The starting design is a 123-residue nanobody that sets all three CDR loops against a metal-binding protein from Eubacteriales, or possibly one domain of it. All structures and outcomes here are computed, so every effect on binding is a prediction rather than a measurement.

Target sequence: MITLNFKKDGNDIKLKANICKNNILENYMDFNYFTGLCKDGCPHYNLSYTCPPNSPKFTDYTKHYEYSLVLAMYMDVDDNNSIETVHPYLRKVLSDLLIPLEEIFNGLLSDGGRCRYCERCTYIDNMPCRYPDKMRFSMEAMGIDLDKVCKDILNHSILWSKNSDSNYCTVLGSINFNGSFNENDFKQAILKLL

Starting nanobody: QVQLVESGGGLVQAGGSLRLSCAASESTFRLLGFGWFRQAPGPEREFVATISAFDDTTYYRNSVKGRFTISRDNAKNTVYLQMNNMKPEDTAVYYCAAGGVGNLQNAEWYAYWGQGTQVTVSS

Structure prediction before any mutation:
């Protein structure tokens, strides 16, 4: 398991990463239950091509990949740096890491949330997606239990703002890949992010 | 940007078979849905067949169902249209298209298009 601390834009960011077989991650999938939680708690449900109910099952998305590199990225939340500011920021930092890692590993990323490639998704207007080759899906949109994966695979507890007073904000993503993991390539991608 | 290149068109006798290929340049080929469309002399490009992203669900125009088969080979980044028991009314320019999720029978839902390949079925 990899644990890193780094600074970006004056923020102290922490990262945990670990490798897991996808046939083990499948045990964390309950597509109907967890996509149903998104419907109840996500304001973006049914608002983009990458959100439920449009998302694939995790098993369909990953069926050609044996492994996932699972990542949690987190930073502190306080009165001056609220979750409404921190969460979109971390989502972008995570995506900026995952995109080059996808290419390096010849893999397929799972992003930390809904597609943010366009400012307004054409799905809202019943118009075709402008960039279908850029679509990526989050593990939760594909029915994965994020809390349990993060705890079991990364030894990290997610603090959901809905359920507690949050002291930090976490975003999760992954790279699905085959073959061996190259830790040097991972570290170089982190350095380029800075 | 996804580039699509069709091949395998040509002249075939009625009742014969032809296999079209569509090579895609995109390394994330499996994320895309693909369709075949055709245009005979006349105003409109018509839907022939589609294969969805991820689960490979297929749909066919009724007039080709049972005769044509769409498939993909993710290792070669290639989509195929196997056309059997061909009829003179199958004569057209055939286009490969790539898109995301949505109304895959509608040409407007496809973001990327090939240049087309001529298929001619003689009596």
């Amino acid at each position: 398991m990899i644990t890193l601390n780094f600074k970006k834009d004056g923020n102290d960011i922490k990262l945990k990463a670990n490798i897991c077989k996808n046939n083990i991650l499948e045990n964390y999938m309950d597509f109907n239950y967890f996509t149903g939680l998104c419907k109840d708690g996500c304001p973006h449900y049914n608002l983009s091509y990458t959100c439920p109910p449009n998302s694939p099952k995790f098993t369909d998305y990953t069926k050609h990949y044996e492994y996932s590199l699972v990542l949690a990225m987190y930073m502190d939340v306080d009165d001056n740096n609220s979750i409404e500011t921190v969460h979109p920021y971390l989502r972008k930092v995570l995506s900026d890491l995952l995109i080059p890692l996808e290419e390096i590993f010849n893999g397929l990323l799972s992003d930390g949330g809904r597609c943010r490639y366009c400012e307004r998704c054409t799905y809202i207007d019943n118009m075709p997606c402008r960039y279908p080759d850029k679509m990526r899906f989050s593990m939760e949109a594909m029915g994965i239990d994020l809390d349990k994966v993060c705890k079991d695979i990364l030894n990290h507890s997610i603090l959901w703002s809905k359920n507690s007073d949050s002291n930090y904000c976490t975003v999760l993503g992954s790279i699905n890949f085959n073959g061996s993991f190259n830790e040097n390539d991972f570290k170089q991608a982190i350095l380029k992010l800075l | 940007q996804v580039q699509l290149v069709e091949s395998g068109g040509g002249l075939v006798q009625a009742g014969g078979s032809l296999r079209l290929s569509c090579a895609a340049s995109e390394s994330t080929f499996r994320l895309l849905g693909f369709g075949w469309f055709r245009q005979a002399p006349g105003p409109e490009r018509e839907f022939v067949a589609t294969i969805s992203a991820f689960d490979d669900t297929t749909y066919y125009r009724n007039s080709v169902k049972g005769r044509f088969t769409i498939s993909r080979d993710n290792a070669k980044n290639t989509v195929y249209l196997q056309m059997n028991n061909m009829k003179p009314e199958d004569t057209a320019v055939y286009y490969c298209a790539a898109g995301g999720v949505g109304n895959l029978q509608n040409a407007e839902w496809y973001a990327y298009w090939g240049q087309g390949t001529q298929v001619t079925v003689s009596s």

Numbering is sequential along each chain, with no antibody scheme. In CDR1, Arg30 rests on target His64, and Leu31 on target Tyr61, Leu108 and Arg136. Phe54 of CDR2 lies against target Pro56, Tyr61 and Phe137, with a backbone hydrogen bond to target Lys63. In CDR3, Val101 meets target Tyr49, and Trp109 covers target Met127 and Pro128. Binder Val2, Glu26, Leu32, Ala111 and Tyr112 gather around target Pro132 and Asp133. Each design mutates the best nanobody so far, the incumbent, and is compared with it.

The first design, Phe54Glu + Val101Phe + Trp109Tyr, alters the side chains on target Phe137, Tyr49 and Pro128, respectively. The modelled interface deteriorates sharply, and no reliable pose emerges. Placing a carboxylate among nonpolar rings is plausibly costly, though the mutations cannot be separated.

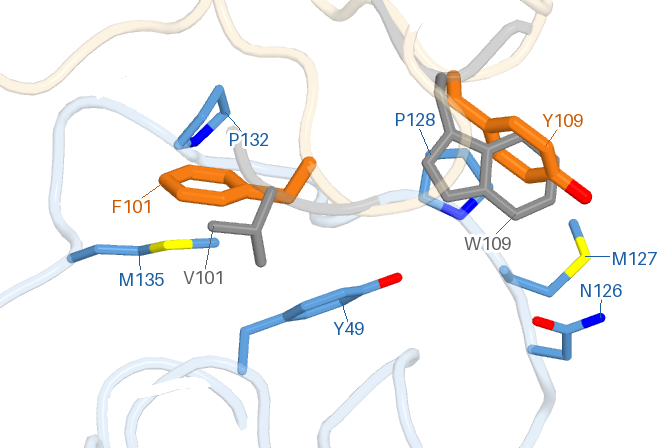
Trp109Tyr and Val101Phe, laid onto the earlier pose near target Tyr49, Met127 and Pro128, with old side chains gray, new ones orange and target residues blue. In every panel, a dashed line is a polar contact in that particular model; the description keeps to bonds found in a majority of the models.

Leu31Gln + Gly99Ala + Val101Gly replaces the leucine on target Tyr61 and Leu108, a glycine grazing target Pro132, and the valine on target Tyr49. Again the modelled interface deteriorates greatly, leaving the placement uncertain. A polar amide at 31 and no side chain at 101 may both sacrifice hydrophobic packing.

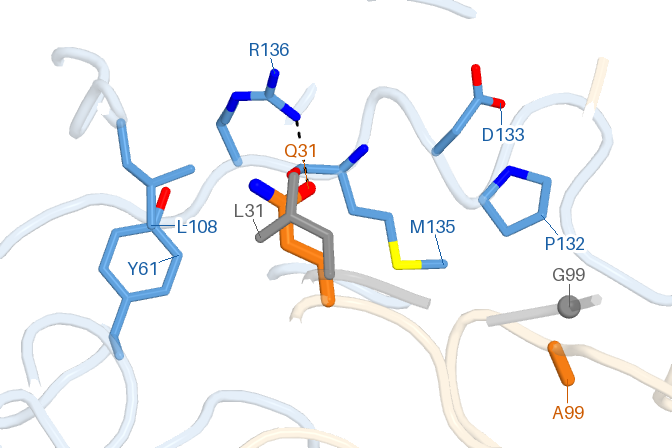
Leu31Gln and Gly99Ala near target Tyr61, Leu108 and Pro132.

Arg30His + Phe54Leu + Gly99Asn changes the arginine on target His64, the ring beside target Tyr61 and the same glycine. A large deterioration follows, and the model cannot settle on a complex. Leucine may fill the site of Phe54 less well than a flat ring.

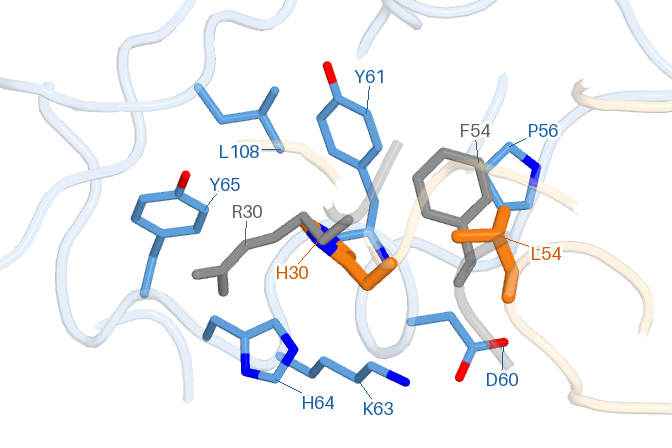
Arg30His and Phe54Leu near target Pro56, Tyr61 and His64.

Val101Ile + Trp109Tyr revisits the CDR3 contacts with target Tyr49, Met127 and Pro128. The modelled interface holds level, and the incumbent stays. Ile101 packs against target Met135 and Phe137 instead, while Tyr109 keeps target Pro128. These conservative changes seem tolerated, which casts suspicion on the other mutations of the first design.

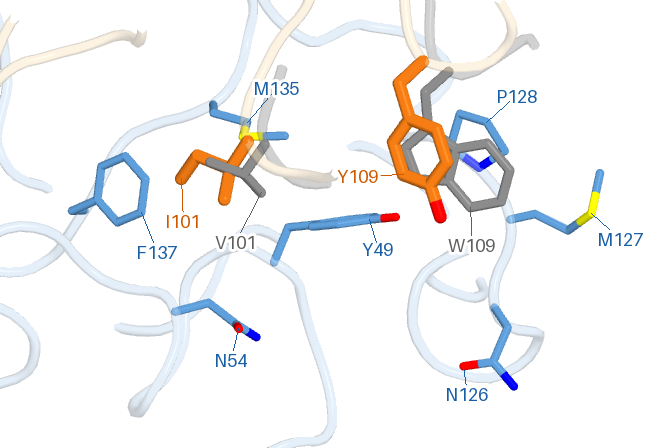
Trp109Tyr and Val101Ile near target Tyr49, Pro128, Met135 and Phe137.

Leu32Asp + Val101Asp puts acids where the binder touches target Pro132, Asp133 and Tyr49. The modelled interface deteriorates severely and yields no dependable pose. Both charges would be costly to bury, and Asp32 could also repel target Asp133.

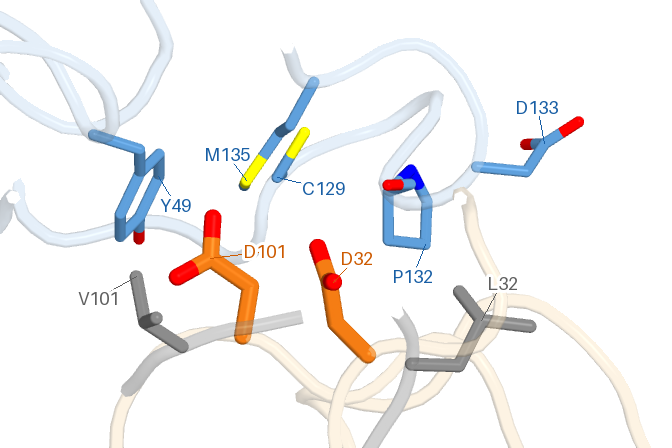
Val101Asp and Leu32Asp, laid onto the earlier pose near target Tyr49, Pro132 and Asp133.

Leu32Gln + Ala111Lys alters two residues resting on target Pro132. The result is another steep deterioration of the modelled interface, with the binding geometry unresolved. A long, charged lysine may not fit where alanine sits, but neither mutation is tested alone.

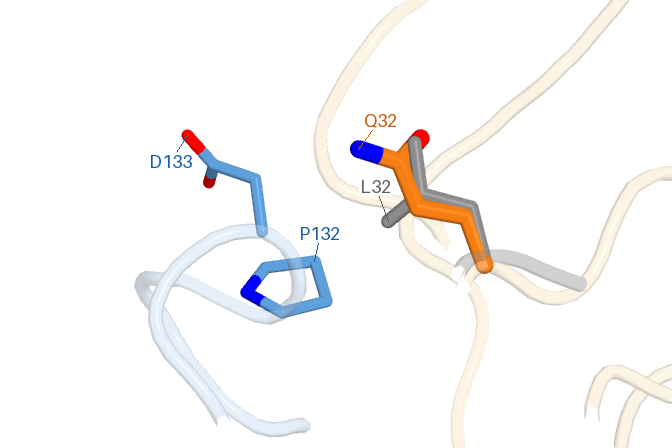
Leu32Gln, laid onto the earlier pose beside target Pro132 and Asp133.

Leu32Ile + Phe54Tyr + Gly99Ser makes modest changes to the residues facing target Pro132 and to the ring on target Phe137. The modelled interface deteriorates, though less drastically, and no trustworthy pose is found. Altered branching and added hydroxyls may be enough to disturb a close fit.

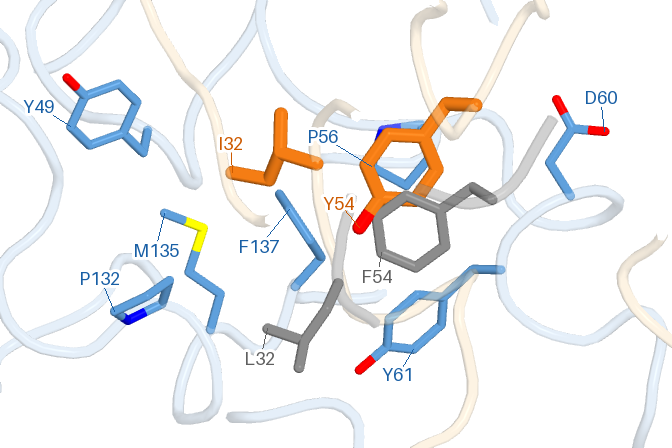
Phe54Tyr and Leu32Ile near target Tyr61, Pro132 and Phe137.

Asp55Ser + Asp56Tyr replaces CDR2 acids that only brush target Asp60 and Lys63, respectively. The modelled interface improves, and this design becomes the incumbent. Tyr56 packs on target Lys63 and hydrogen-bonds to target His64, while Ser55 makes only light contact. Binder Thr28 gains target Asp133 and Val101 gains target Met135, while Glu26 is no longer close to target Asp133 and Arg30 leaves target His64. New packing and less crowding of negative charge may both contribute.

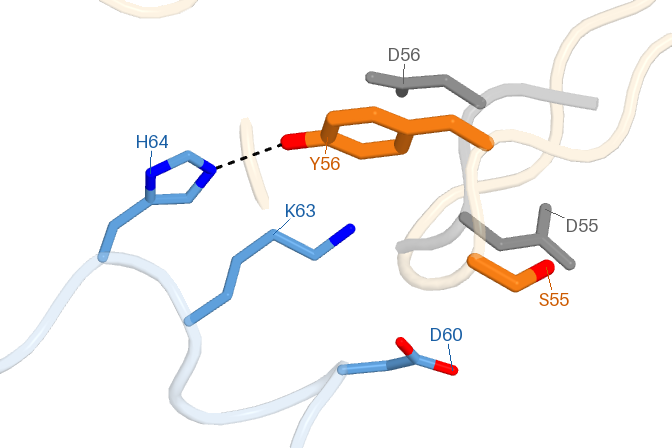
Asp56Tyr and Asp55Ser near target Asp60, Lys63 and His64.

Phe29Leu + Tyr56Asp changes a CDR1 residue with no stable target contact and the tyrosine on target Lys63 and His64. Here the modelled interface deteriorates. Asp56 forms a salt bridge with target Lys63, and Leu29 remains unengaged. The ion pair may not repay the loss of tyrosine in this setting, or the smaller leucine may support CDR1 less well.

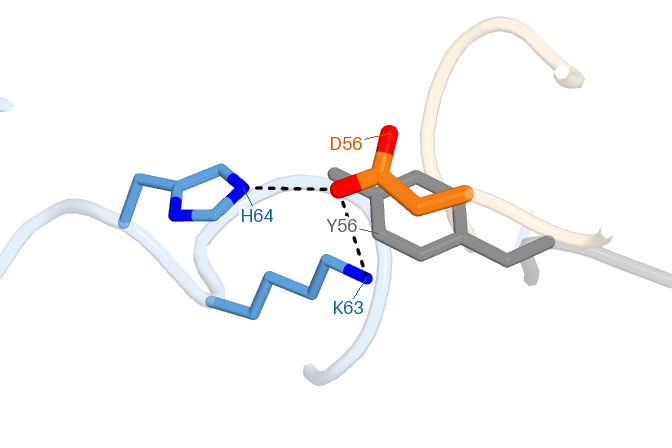
Tyr56Asp beside target Lys63 and His64.

Gly102Glu + Tyr112Phe mutates a glycine skimming target Tyr49 and the tyrosine that packs on target Pro132 and hydrogen-bonds to target Asp133. The modelled interface is essentially unchanged, so neither mutation is kept. Phe112 retains only the proline contact, and Glu102 reaches target Pro56. Binder Trp109 shifts from target Met127 and Pro128 to target Tyr49, and a hydrogen bond from binder Asn106 to target Asn126 appears as one from binder Asn74 to target His64 disappears. Gains and losses apparently cancel.

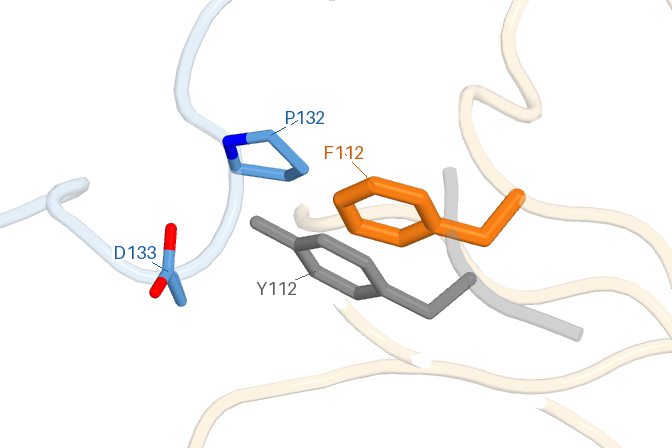
Tyr112Phe beside target Pro132 and Asp133.

Arg30Phe + Leu31Phe replaces residues that now lie on target Tyr65 and Leu108. The modelled interface deteriorates heavily, with no credible pose. Adjacent rings may be too bulky here, and a positive charge is also lost.

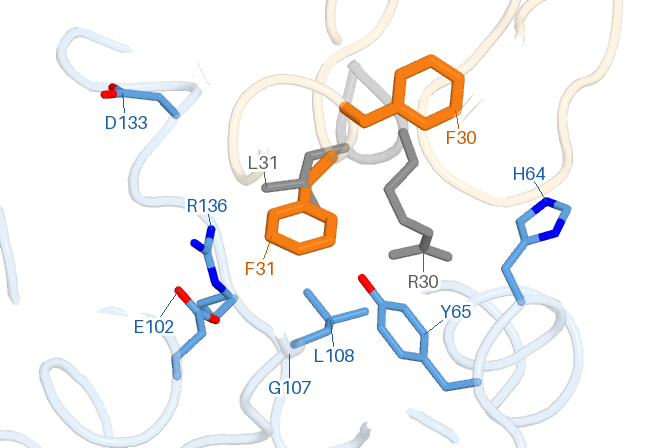
Leu31Phe and Arg30Phe near target Tyr65, Glu102 and Leu108.

Thr28Ile + Leu32Lys + Phe54Leu changes two residues on target Asp133 and the ring against target Tyr61 and Phe137. Once more the deterioration is large and the modelled placement unreliable. Any attraction between Lys32 and target Asp133 seems insufficient to offset the disturbed packing.

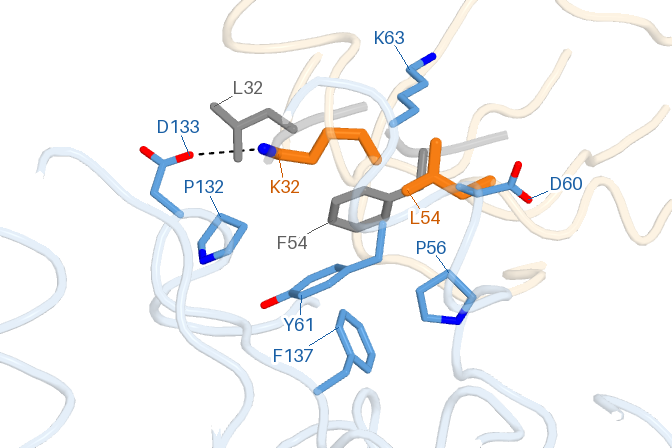
Phe54Leu and Leu32Lys near target Tyr61, Pro132, Asp133 and Phe137.

Phe29Leu + Leu32Gln + Tyr56Asp alters the unengaged phenylalanine, the leucine on target Pro132 and Asp133, and the tyrosine on target Lys63 and His64. The modelled interface improves, and all three are carried forward. Gln32 packs on target Pro132 and Met135 and hydrogen-bonds to their backbones. Leu29 now reaches target His64 and Tyr65, while Asp56 forms a salt bridge with target Lys63 and Arg30 one with target Glu102. Binder Thr28 loses target Asp133, and Glu26 is again near that acid. Since Phe29Leu + Tyr56Asp alone is unfavorable, Gln32 makes the difference in this background, probably by anchoring CDR1 with its neutral amide. Its earlier failure may reflect Lys111 or the different surrounding sequence.

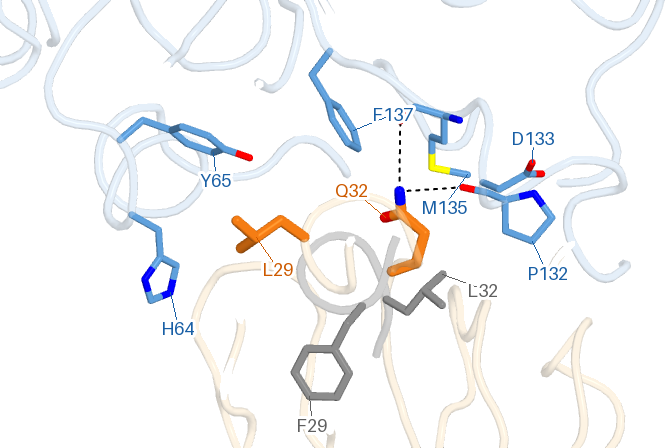
Leu32Gln and Phe29Leu near target His64, Tyr65, Pro132 and Met135.

Gly33Ala adds a methyl group at a position with no steady target contact. The modelled interface improves, making this the incumbent. Ala33 has no steady contact either, so contacts do not explain the gain. Alanine may restrict the backbone next to Gln32 or improve packing within the nanobody.

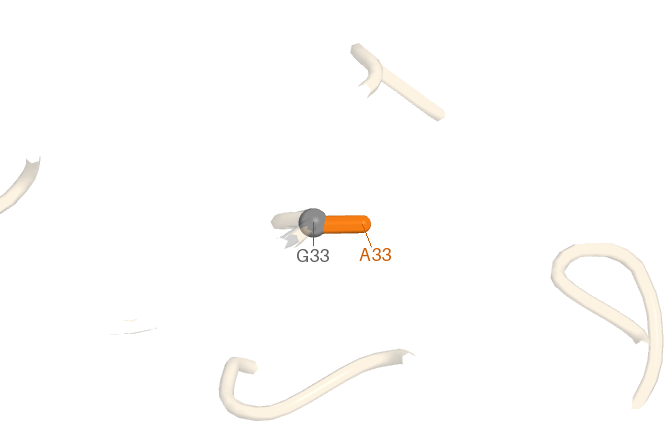
Gly33Ala, with no target residue close enough to be drawn.

Gln32Leu + Ser55Asp + Tyr110Phe changes the amide bonded to target Pro132 and Met135, a serine with a backbone hydrogen bond to target Lys63, and a tyrosine without lasting contact. The modelled interface deteriorates sharply. Leu32 keeps the packing but not the hydrogen bonds, and Asp55 sits against the like charge of target Asp60. Phe110 remains unengaged, and Arg30 stops packing on target Glu102. Lost bonds and repulsion are both plausible causes.

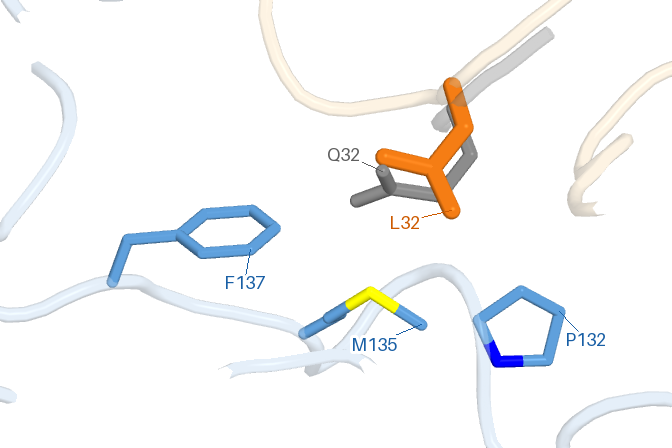
Gln32Leu near target Pro132, Met135 and Phe137.

The best design overall carries Phe29Leu + Leu32Gln + Gly33Ala + Asp55Ser, with position 56 back at its original aspartate. Its interface is modelled with confidence and is predicted to be far better than the starting one.

Best nanobody: QVQLVESGGGLVQAGGSLRLSCAASESTLRLQAFGWFRQAPGPEREFVATISAFSDTTYYRNSVKGRFTISRDNAKNTVYLQMNNMKPEDTAVYYCAAGGVGNLQNAEWYAYWGQGTQVTVSS

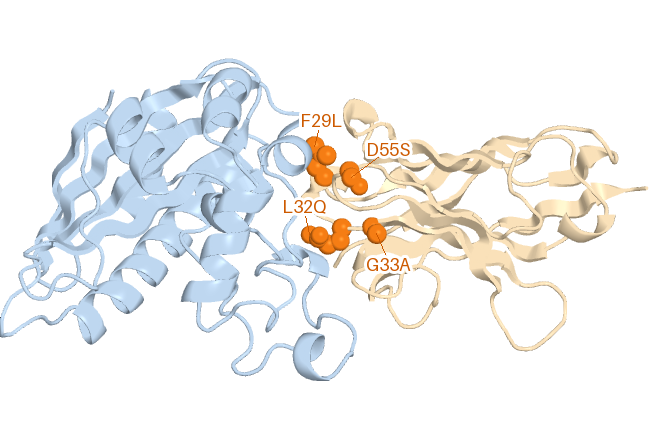
The whole final complex, with the target pale blue, the binder pale orange and side chains that differ from the start as orange spheres.

For this target, the predictions favor hydrophobic packing bordered by well-placed polar groups. Binder position 54 suits phenylalanine against target Pro56, Tyr61 and Phe137, and every design replacing it fares worse, although always with other mutations. Position 101 suits valine or isoleucine near target Met135. Aromatic residues at 109 and 112, with a small alanine at 111, cover target Pro128 and Pro132.

In CDR1, the models favor Gln32 bonding to the target backbone, supported by Ala33, with Leu29 on target His64 and Tyr65 and with Arg30 pairing with target Glu102 and Glu103. In CDR2, they favor a small neutral residue at 55, while position 56 can engage target Lys63 through tyrosine or aspartate, depending on context. Mostly on the evidence of combined mutations, they disfavor an acid beside target Asp60, charges at binder positions 32, 54, 101 and 111, paired aromatic rings at 30 and 31, and replacement of Gly99.